Student: How can a nanobody grip a site where a helix exposes greasy leucine and methionine side chains among polar and charged neighbours? The target is elongation factor 1-beta from Candidatus Marsarchaeota.

Target sequence: MAKGKVVVVAKIYPKDINTDRNMILQLLSLKLNGIAEIKKVEEEPIAFGLVALKLHMVLPEDTEGGTDVIENAASSIELISNVEITHVYRL

Starting nanobody: QLQLVESGGGLVQAGGSMRLSCAASGSISDYVMGWHRQAPGKQRELVAAILRGSTLYDDSVKGRFTISRDNTKNTVYLQMNSLKVEDTAVYYCARPDPENYNAAYWGQGTQVTVSS

The two are predicted to dock like this:
């Protein structure tokens, strides 16, 4: 039987308006490879030219640490000022 | 179709050093490049990454490993010093696929074995 999956939606805030969001996405894709599947990427304008990345990811519901794997991956990237888990739900 | 070929692995005693190379068949200058490793029975993990202005290292290798690149040769390097038995793994070079966030271009890997 296949194990259940969860969707995690995270908002990734770049360090500043000069931060290359493509580099953030490339780093996250390498960091999360084999851990979580990125299903959708959206850009969300915040203010004063700052744009956040909104990532919809799928991972097994029994992932050790739950959403911490996403937060830890993002926290290791100095280009990111903050990560916010906005939604978590079962598929 | 980008090809990545790792070389430089082998057997080394604990405390020793080794330098891995990753030759790319195309330009790498505009991409993050990474070294991953996979120990027996473990998941593949990112060890080091290099991007335009900086480097990123896993805590387990910080201070011992150095990633570098030569864009004119389309080559990425991993200098590994003060090697430990727990560094034993197959090491893979990777470049992200900007067209698919869940894929990367991977080499076939090079075995590094650290003996006590």
């Amino acid at each position: 039987m296949a194990k259940g999956k969860v969707v995690v939606v995270a908002k990734i805030y770049p360090k500043d308006i000069n931060t290359d969001r493509n580099m953030i996405l490339q780093l996250l894709s390498l960091k999360l490879n084999g851990i979580a599947e990125i299903k959708k990427v959206e850009e969300e304008p915040i203010a004063f030219g700052l744009v956040a990345l909104k990532l919809h990811m799928v991972l097994p519901e029994d992932t050790e640490g739950g959403t911490d794997v996403i937060e830890n991956a993002a926290s290791s990237i100095e280009l990111i000022s903050n990560v916010e888990i906005t939604h978590v739900y079962r598929l | 179709q980008l090809q990545l070929v790792e070389s430089g692995g082998g057997l080394v005693q604990a405390g020793g050093s080794m330098r891995l190379s990753c030759a790319a068949s195309g330009s790498i200058s505009d991409y993050v490049m990474g070294w991953h490793r996979q120990a027996p029975g473990k998941q593949r993990e990112l060890v080091a990454a290099i991007l335009r202005g900086s480097t990123l290292y896993d805590d387990s290798v910080k201070g011992r490993f150095t990633i570098s690149r030569d864009n004119t040769k389309n080559t990425v390097y991993l200098q590994m010093n003060s090697l430990k038995v727990e560094d034993t793994a197959v090491y893979y070079c990777a470049r992200p696929d900007p067209e698919n966030y869940n894929a990367a271009y991977w080499g076939q890997g090079t075995q590094v074995t650290v003996s006590s």

Tutor: It has to cover the hydrocarbon while leaving each polar group a partner or access to water. Nothing here is measured; all structures and effects on binding are computed predictions. Numbering is sequential along each chain, with no antibody scheme. Each variant is made from the template, meaning the best design so far.

Student: What is the verdict on Ser54Lys, in CDR2?

Tutor: It is predicted to be detrimental, so the template stays. The serine hydrogen-bonds to target Glu78. Lysine could in principle pair with that acid, but it only grazes target Met23, so the edit probably gives up a hydrogen bond for little return.

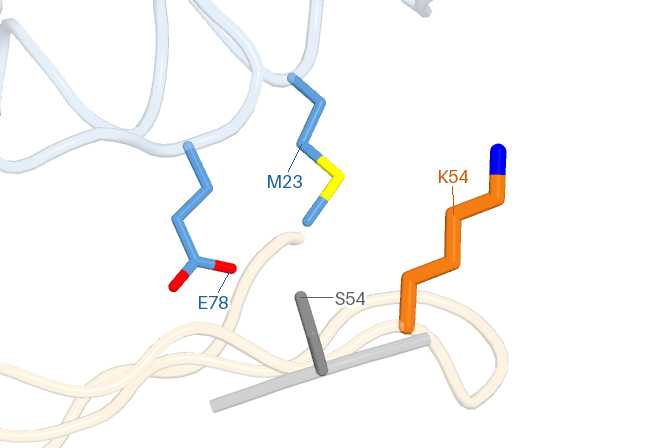
Ser54Lys near target Met23 and Glu78, with the old side chain gray, the new one orange and target residues blue. Only one of the repeated predictions is pictured each time, with dashes for its possible hydrogen bonds; the text counts only contacts that most of the models share.

Student: Is the Pro96Ala variant, in CDR3, predicted to bind more strongly?

Tutor: No, it appears to bind far more weakly, and is dropped. The proline rests against target Gln26 and Leu30, and with alanine the binder cannot be placed reliably. This template may depend on the ring's packing or stiffness, though there are no trustworthy new contacts to confirm that.

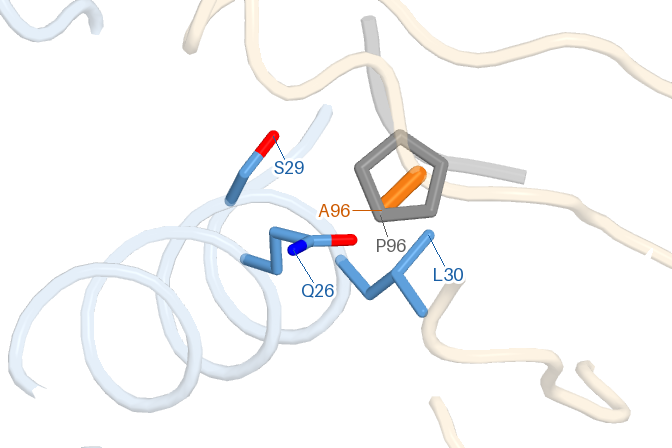
Pro96Ala with target Gln26, Ser29 and Leu30.

Student: Is Val32Gln, in CDR1, expected to increase affinity?

Tutor: No; a large decrease is expected. The valine's backbone hydrogen-bonds to target Gln26, and the residue nestles against Gln26, Leu27 and Leu30. Glutamine leaves the binding mode uncertain. A longer, polar side chain plausibly fits poorly so close to two leucines.

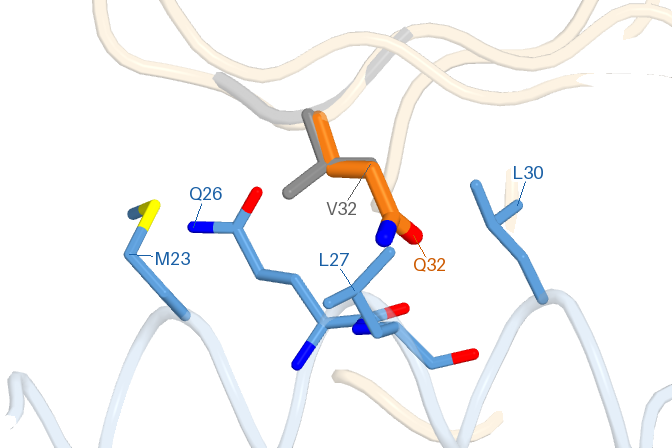
Val32Gln laid onto the template's pose, with target Met23, Gln26, Leu27 and Leu30.

Student: And the verdict on Ala94Trp, at the start of CDR3?

Tutor: Strongly detrimental, by prediction. The alanine just reaches target Leu30, and the tryptophan variant yields no dependable complex. The likely reason is a lack of room for so large a ring.

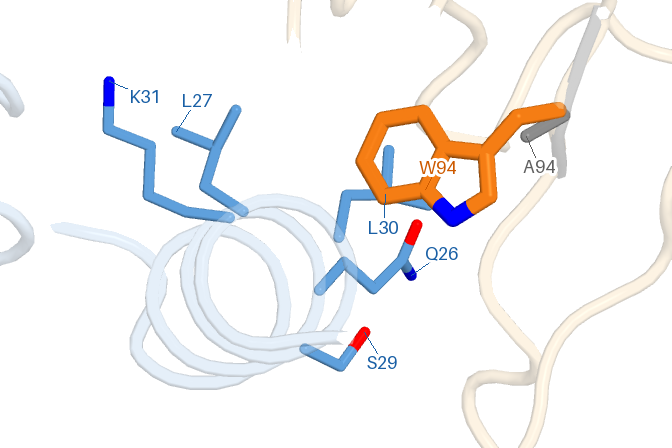
Ala94Trp laid onto the template's pose, with target Gln26, Leu27, Ser29, Leu30 and Lys31.

Student: Is Leu56Phe, in CDR2, predicted to strengthen binding?

Tutor: No, modelled binding is much weaker. The leucine lies against target Ser76 and Ile77, whereas phenylalanine gives no convincing arrangement. Both are hydrophobic, which suggests the trouble is the ring's size or flat shape.

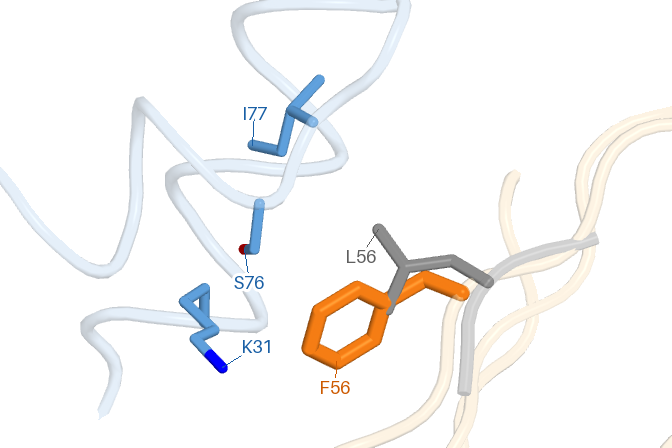
Leu56Phe with target Lys31, Ser76 and Ile77.

Student: Should we expect Val32Ala to raise affinity?

Tutor: Yes, an increase is expected, and this variant becomes the template. Alanine keeps the backbone hydrogen bond and packing with target Gln26, but gives up Leu27 and Leu30. Elsewhere, binder Asp30 gains a backbone hydrogen bond to that glutamine, binder Leu51 settles against it, and binder Arg52 forms a salt bridge with target Asp20. A smaller side chain may let the surrounding loops seat better, which would also fit the setback with glutamine.

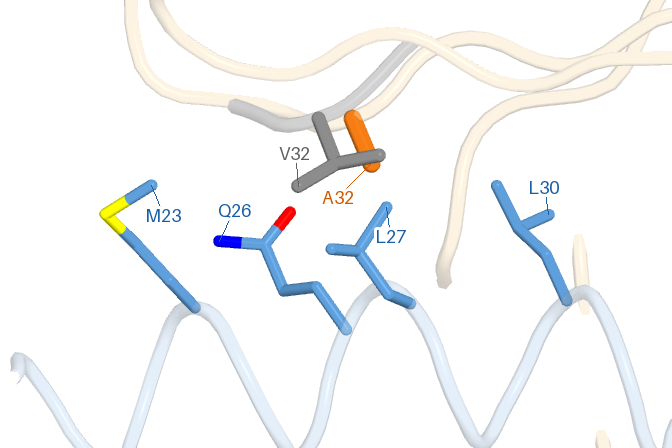
Val32Ala with target Met23, Gln26, Leu27 and Leu30.

Student: What is the verdict on Asp30Gly, in CDR1?

Tutor: Neutral in the prediction, so aspartate stays. Glycine makes the same hydrogen bond to target Gln26. That bond uses the binder's backbone, which probably explains why the side chain is dispensable.

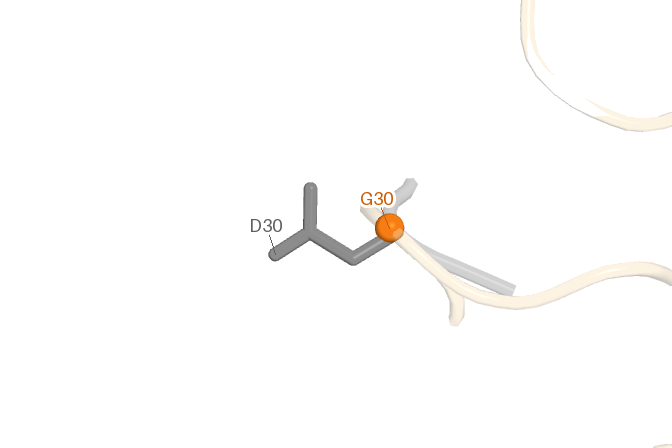
Asp30Gly, with no target residue close enough to be drawn.

Student: Is the Ala32Asp variant predicted to bind more tightly?

Tutor: No, it appears to bind far more weakly. The binder adopts a different pose, in which the aspartate meets target Ala47 and alanine's contacts with target Gln26 are gone. Burying a carboxylate beside leucines is costly, which may be what disfavors the original pose.

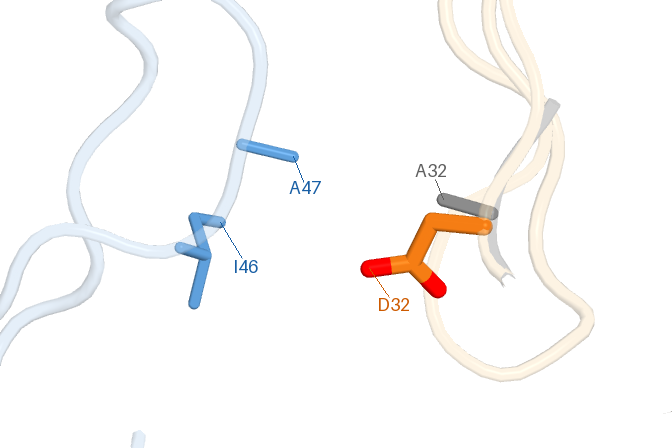
Ala32Asp with target Ile46 and Ala47, the old binder laid onto the new pose.

Student: Is Arg52Lys, in CDR2, expected to increase affinity?

Tutor: No; essentially no change is expected, and arginine stays. Lysine still leans on target Met23 but loses the salt bridge to Asp20. That bridge seems to add little, perhaps because water competes for both charges.

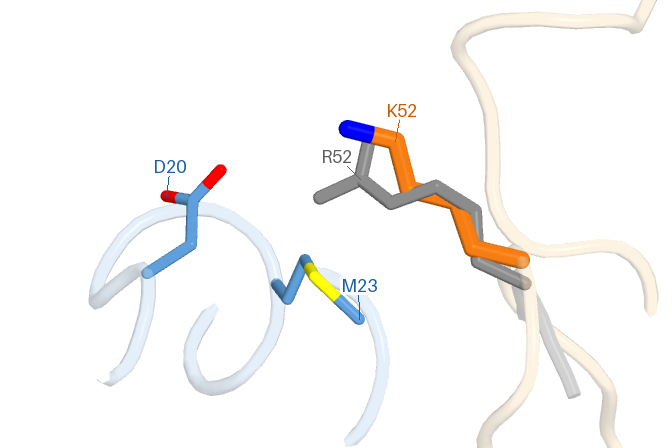
Arg52Lys with target Asp20 and Met23.

Student: What is the verdict on Pro96Ala, now that the template carries Ala32?

Tutor: It is predicted to be strongly beneficial, and Val32Ala/Pro96Ala becomes the template. Alanine contacts target Gln26 and Leu30, as proline does. The gains lie elsewhere: binder Ser54 meets target Leu79, binder Asp58 forms a salt bridge with target Lys31, and binder Pro98 rests on target Gln26.

The same edit is very damaging in the starting design, so its predicted effect depends on binder position 32. Both positions face the same stretch of helix, and trimming the second may allow a snugger fit only once the first is small.

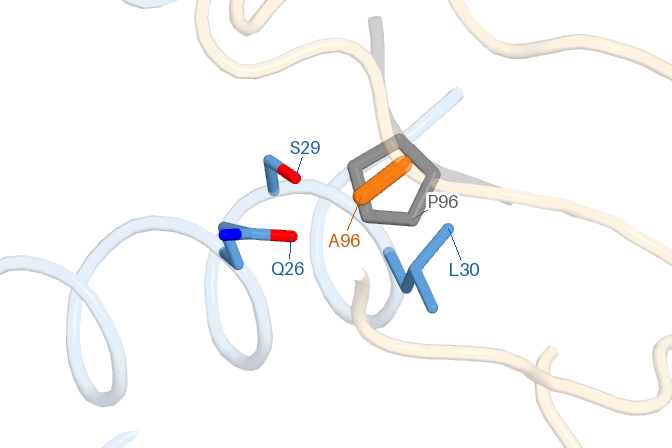
Pro96Ala with target Gln26, Ser29 and Leu30.

Student: Is Met33Trp, in CDR1, predicted to give stronger binding?

Tutor: No, binding appears weaker, so methionine stays. Either residue only brushes target Leu30, so the added bulk buys no further packing there. The contacts do not explain the decline.

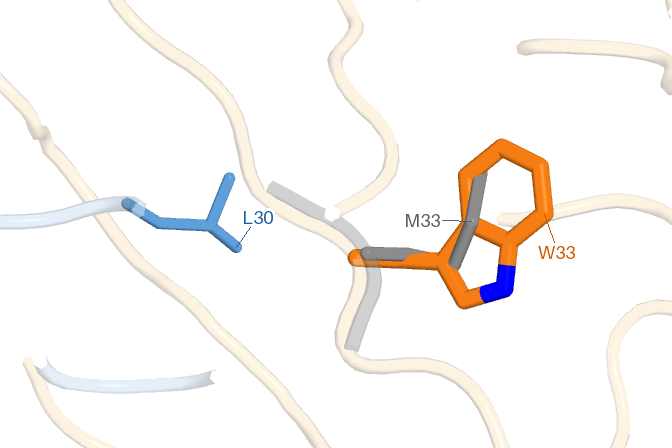
Met33Trp with target Leu30.

Student: Is higher affinity expected from Asn102Tyr, in CDR3?

Tutor: No; a decrease is expected. Asparagine makes two hydrogen bonds, one through its own backbone to target Asn33 and one to the backbone of target Ile38. Tyrosine keeps the packing against target Glu37 and Ile38 but makes neither bond. Binder Leu56 also loses touch with target Ser76, binder Tyr101 with target Ser29, and binder Asp58 loses its bridge to target Lys31. The small amide may anchor CDR3 in a way that positions the wider interface.

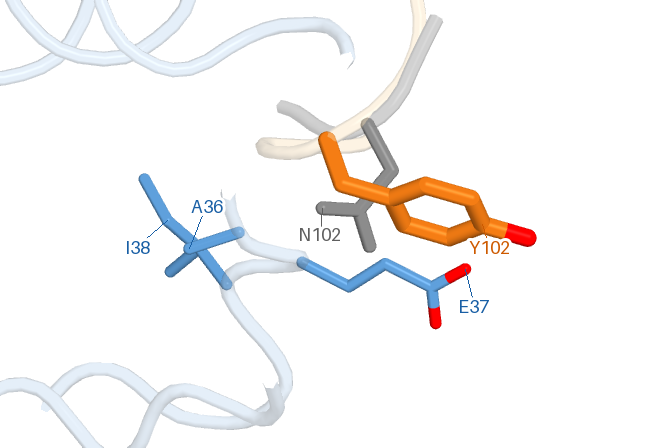
Asn102Tyr with target Ala36, Glu37 and Ile38.

Student: The verdict on Ile50Tyr, in CDR2?

Tutor: Computed to be neutral, so isoleucine stays. Both residues make only glancing contact with target Leu27. This position seems to accommodate a ring without putting it to use.

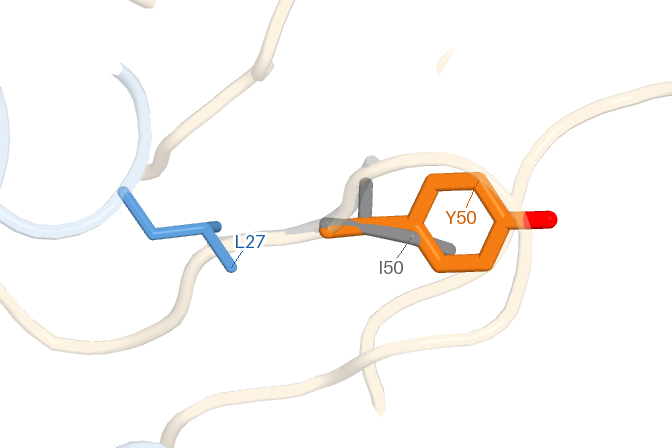
Ile50Tyr with target Leu27.

Student: Is the Asp58Ser variant, also in CDR2, predicted to bind more strongly?

Tutor: No, it appears to bind more weakly. Aspartate pairs with target Lys31, while the shorter, uncharged serine finds no lasting partner on the target. Losing that charge pair is the simplest explanation.

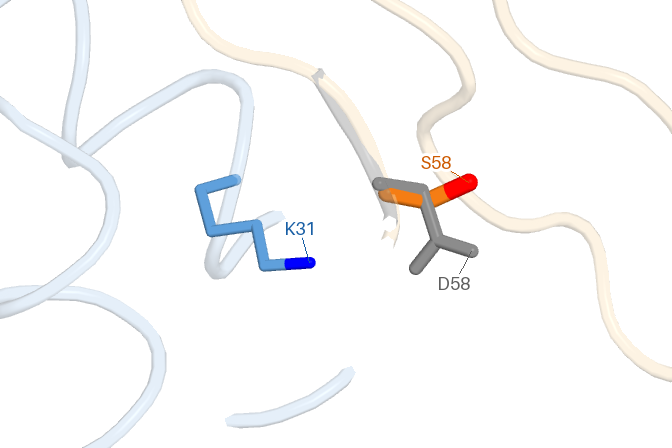
Asp58Ser with target Lys31.

Student: Is Arg52Lys expected to raise affinity on the present template?

Tutor: No; again no real change is expected. The contact with target Met23 survives and the bridge to Asp20 disappears, so that bridge looks dispensable in this setting too.

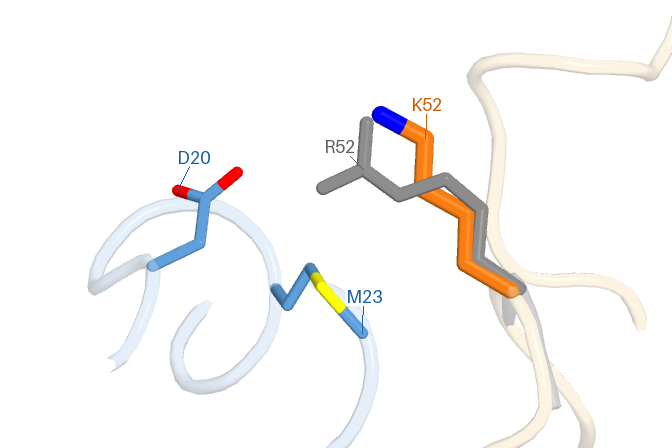
Arg52Lys with target Asp20 and Met23.

Student: What is the verdict on Arg52Gly?

Tutor: Predicted to be neutral, leaving the template as it is. Glycine loses the bridge to target Asp20 and hardly reaches Met23, suggesting that this side chain contributes little. The bridge between binder Asp58 and target Lys31 also vanishes without evident cost, so its loss may not fully explain the result for Asp58Ser.

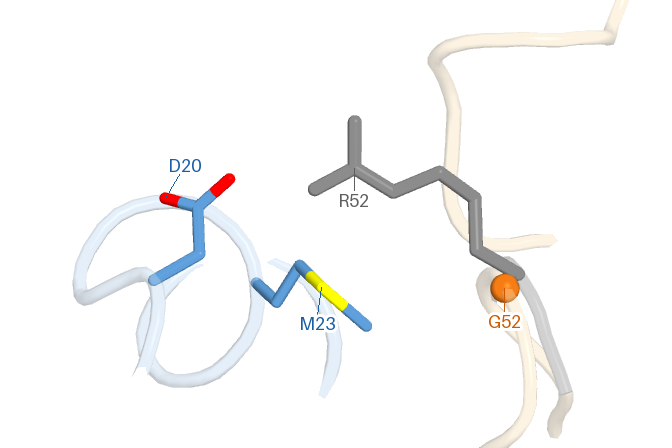
Arg52Gly with target Asp20 and Met23.

Student: Which design comes out best overall?

Tutor: Val32Ala/Pro96Ala, which is predicted to bind far better than the starting nanobody and has a confidently modelled interface.

Final sequence: QLQLVESGGGLVQAGGSMRLSCAASGSISDYAMGWHRQAPGKQRELVAAILRGSTLYDDSVKGRFTISRDNTKNTVYLQMNSLKVEDTAVYYCARADPENYNAAYWGQGTQVTVSS

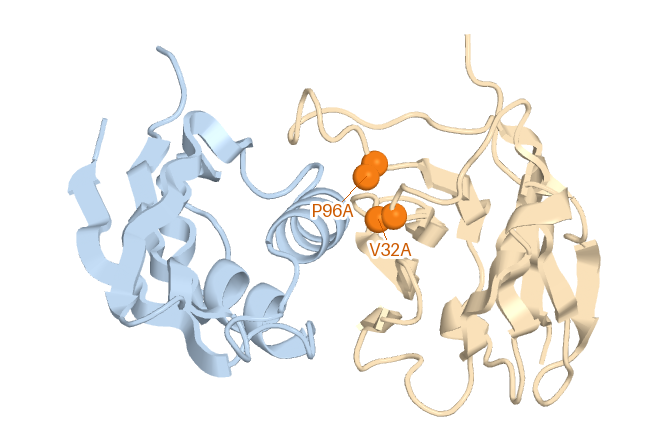
The whole final complex, with the target pale blue, the binder pale orange and the side chains changed by Val32Ala/Pro96Ala as orange spheres.

Student: What does this target want from a binder?

Tutor: The predictions favor a close fit around the target helix bearing Gln26 and Leu30, with alanine at binder positions 32 and 96. Alanine at 96 helps with Ala32 present and hurts with Val32. They also favor keeping binder Asn102 for its hydrogen bonds, Leu56 for compact hydrophobic packing, Asp58 opposite target Lys31, and a small serine over lysine at 54. Binder His36, Leu46, Leu51, Pro98 and Tyr101 add contacts, though no variant tests them.

Binder positions 30, 50 and 52 tolerate the replacements tried, so a modelled contact is not necessarily an important one. The predictions argue against glutamine or aspartate at binder position 32, and against large aromatic replacements at 33, 56, 94 and 102. At this site they favor trimming the side chains at 32 and 96, which appears to let neighbouring residues reach the target.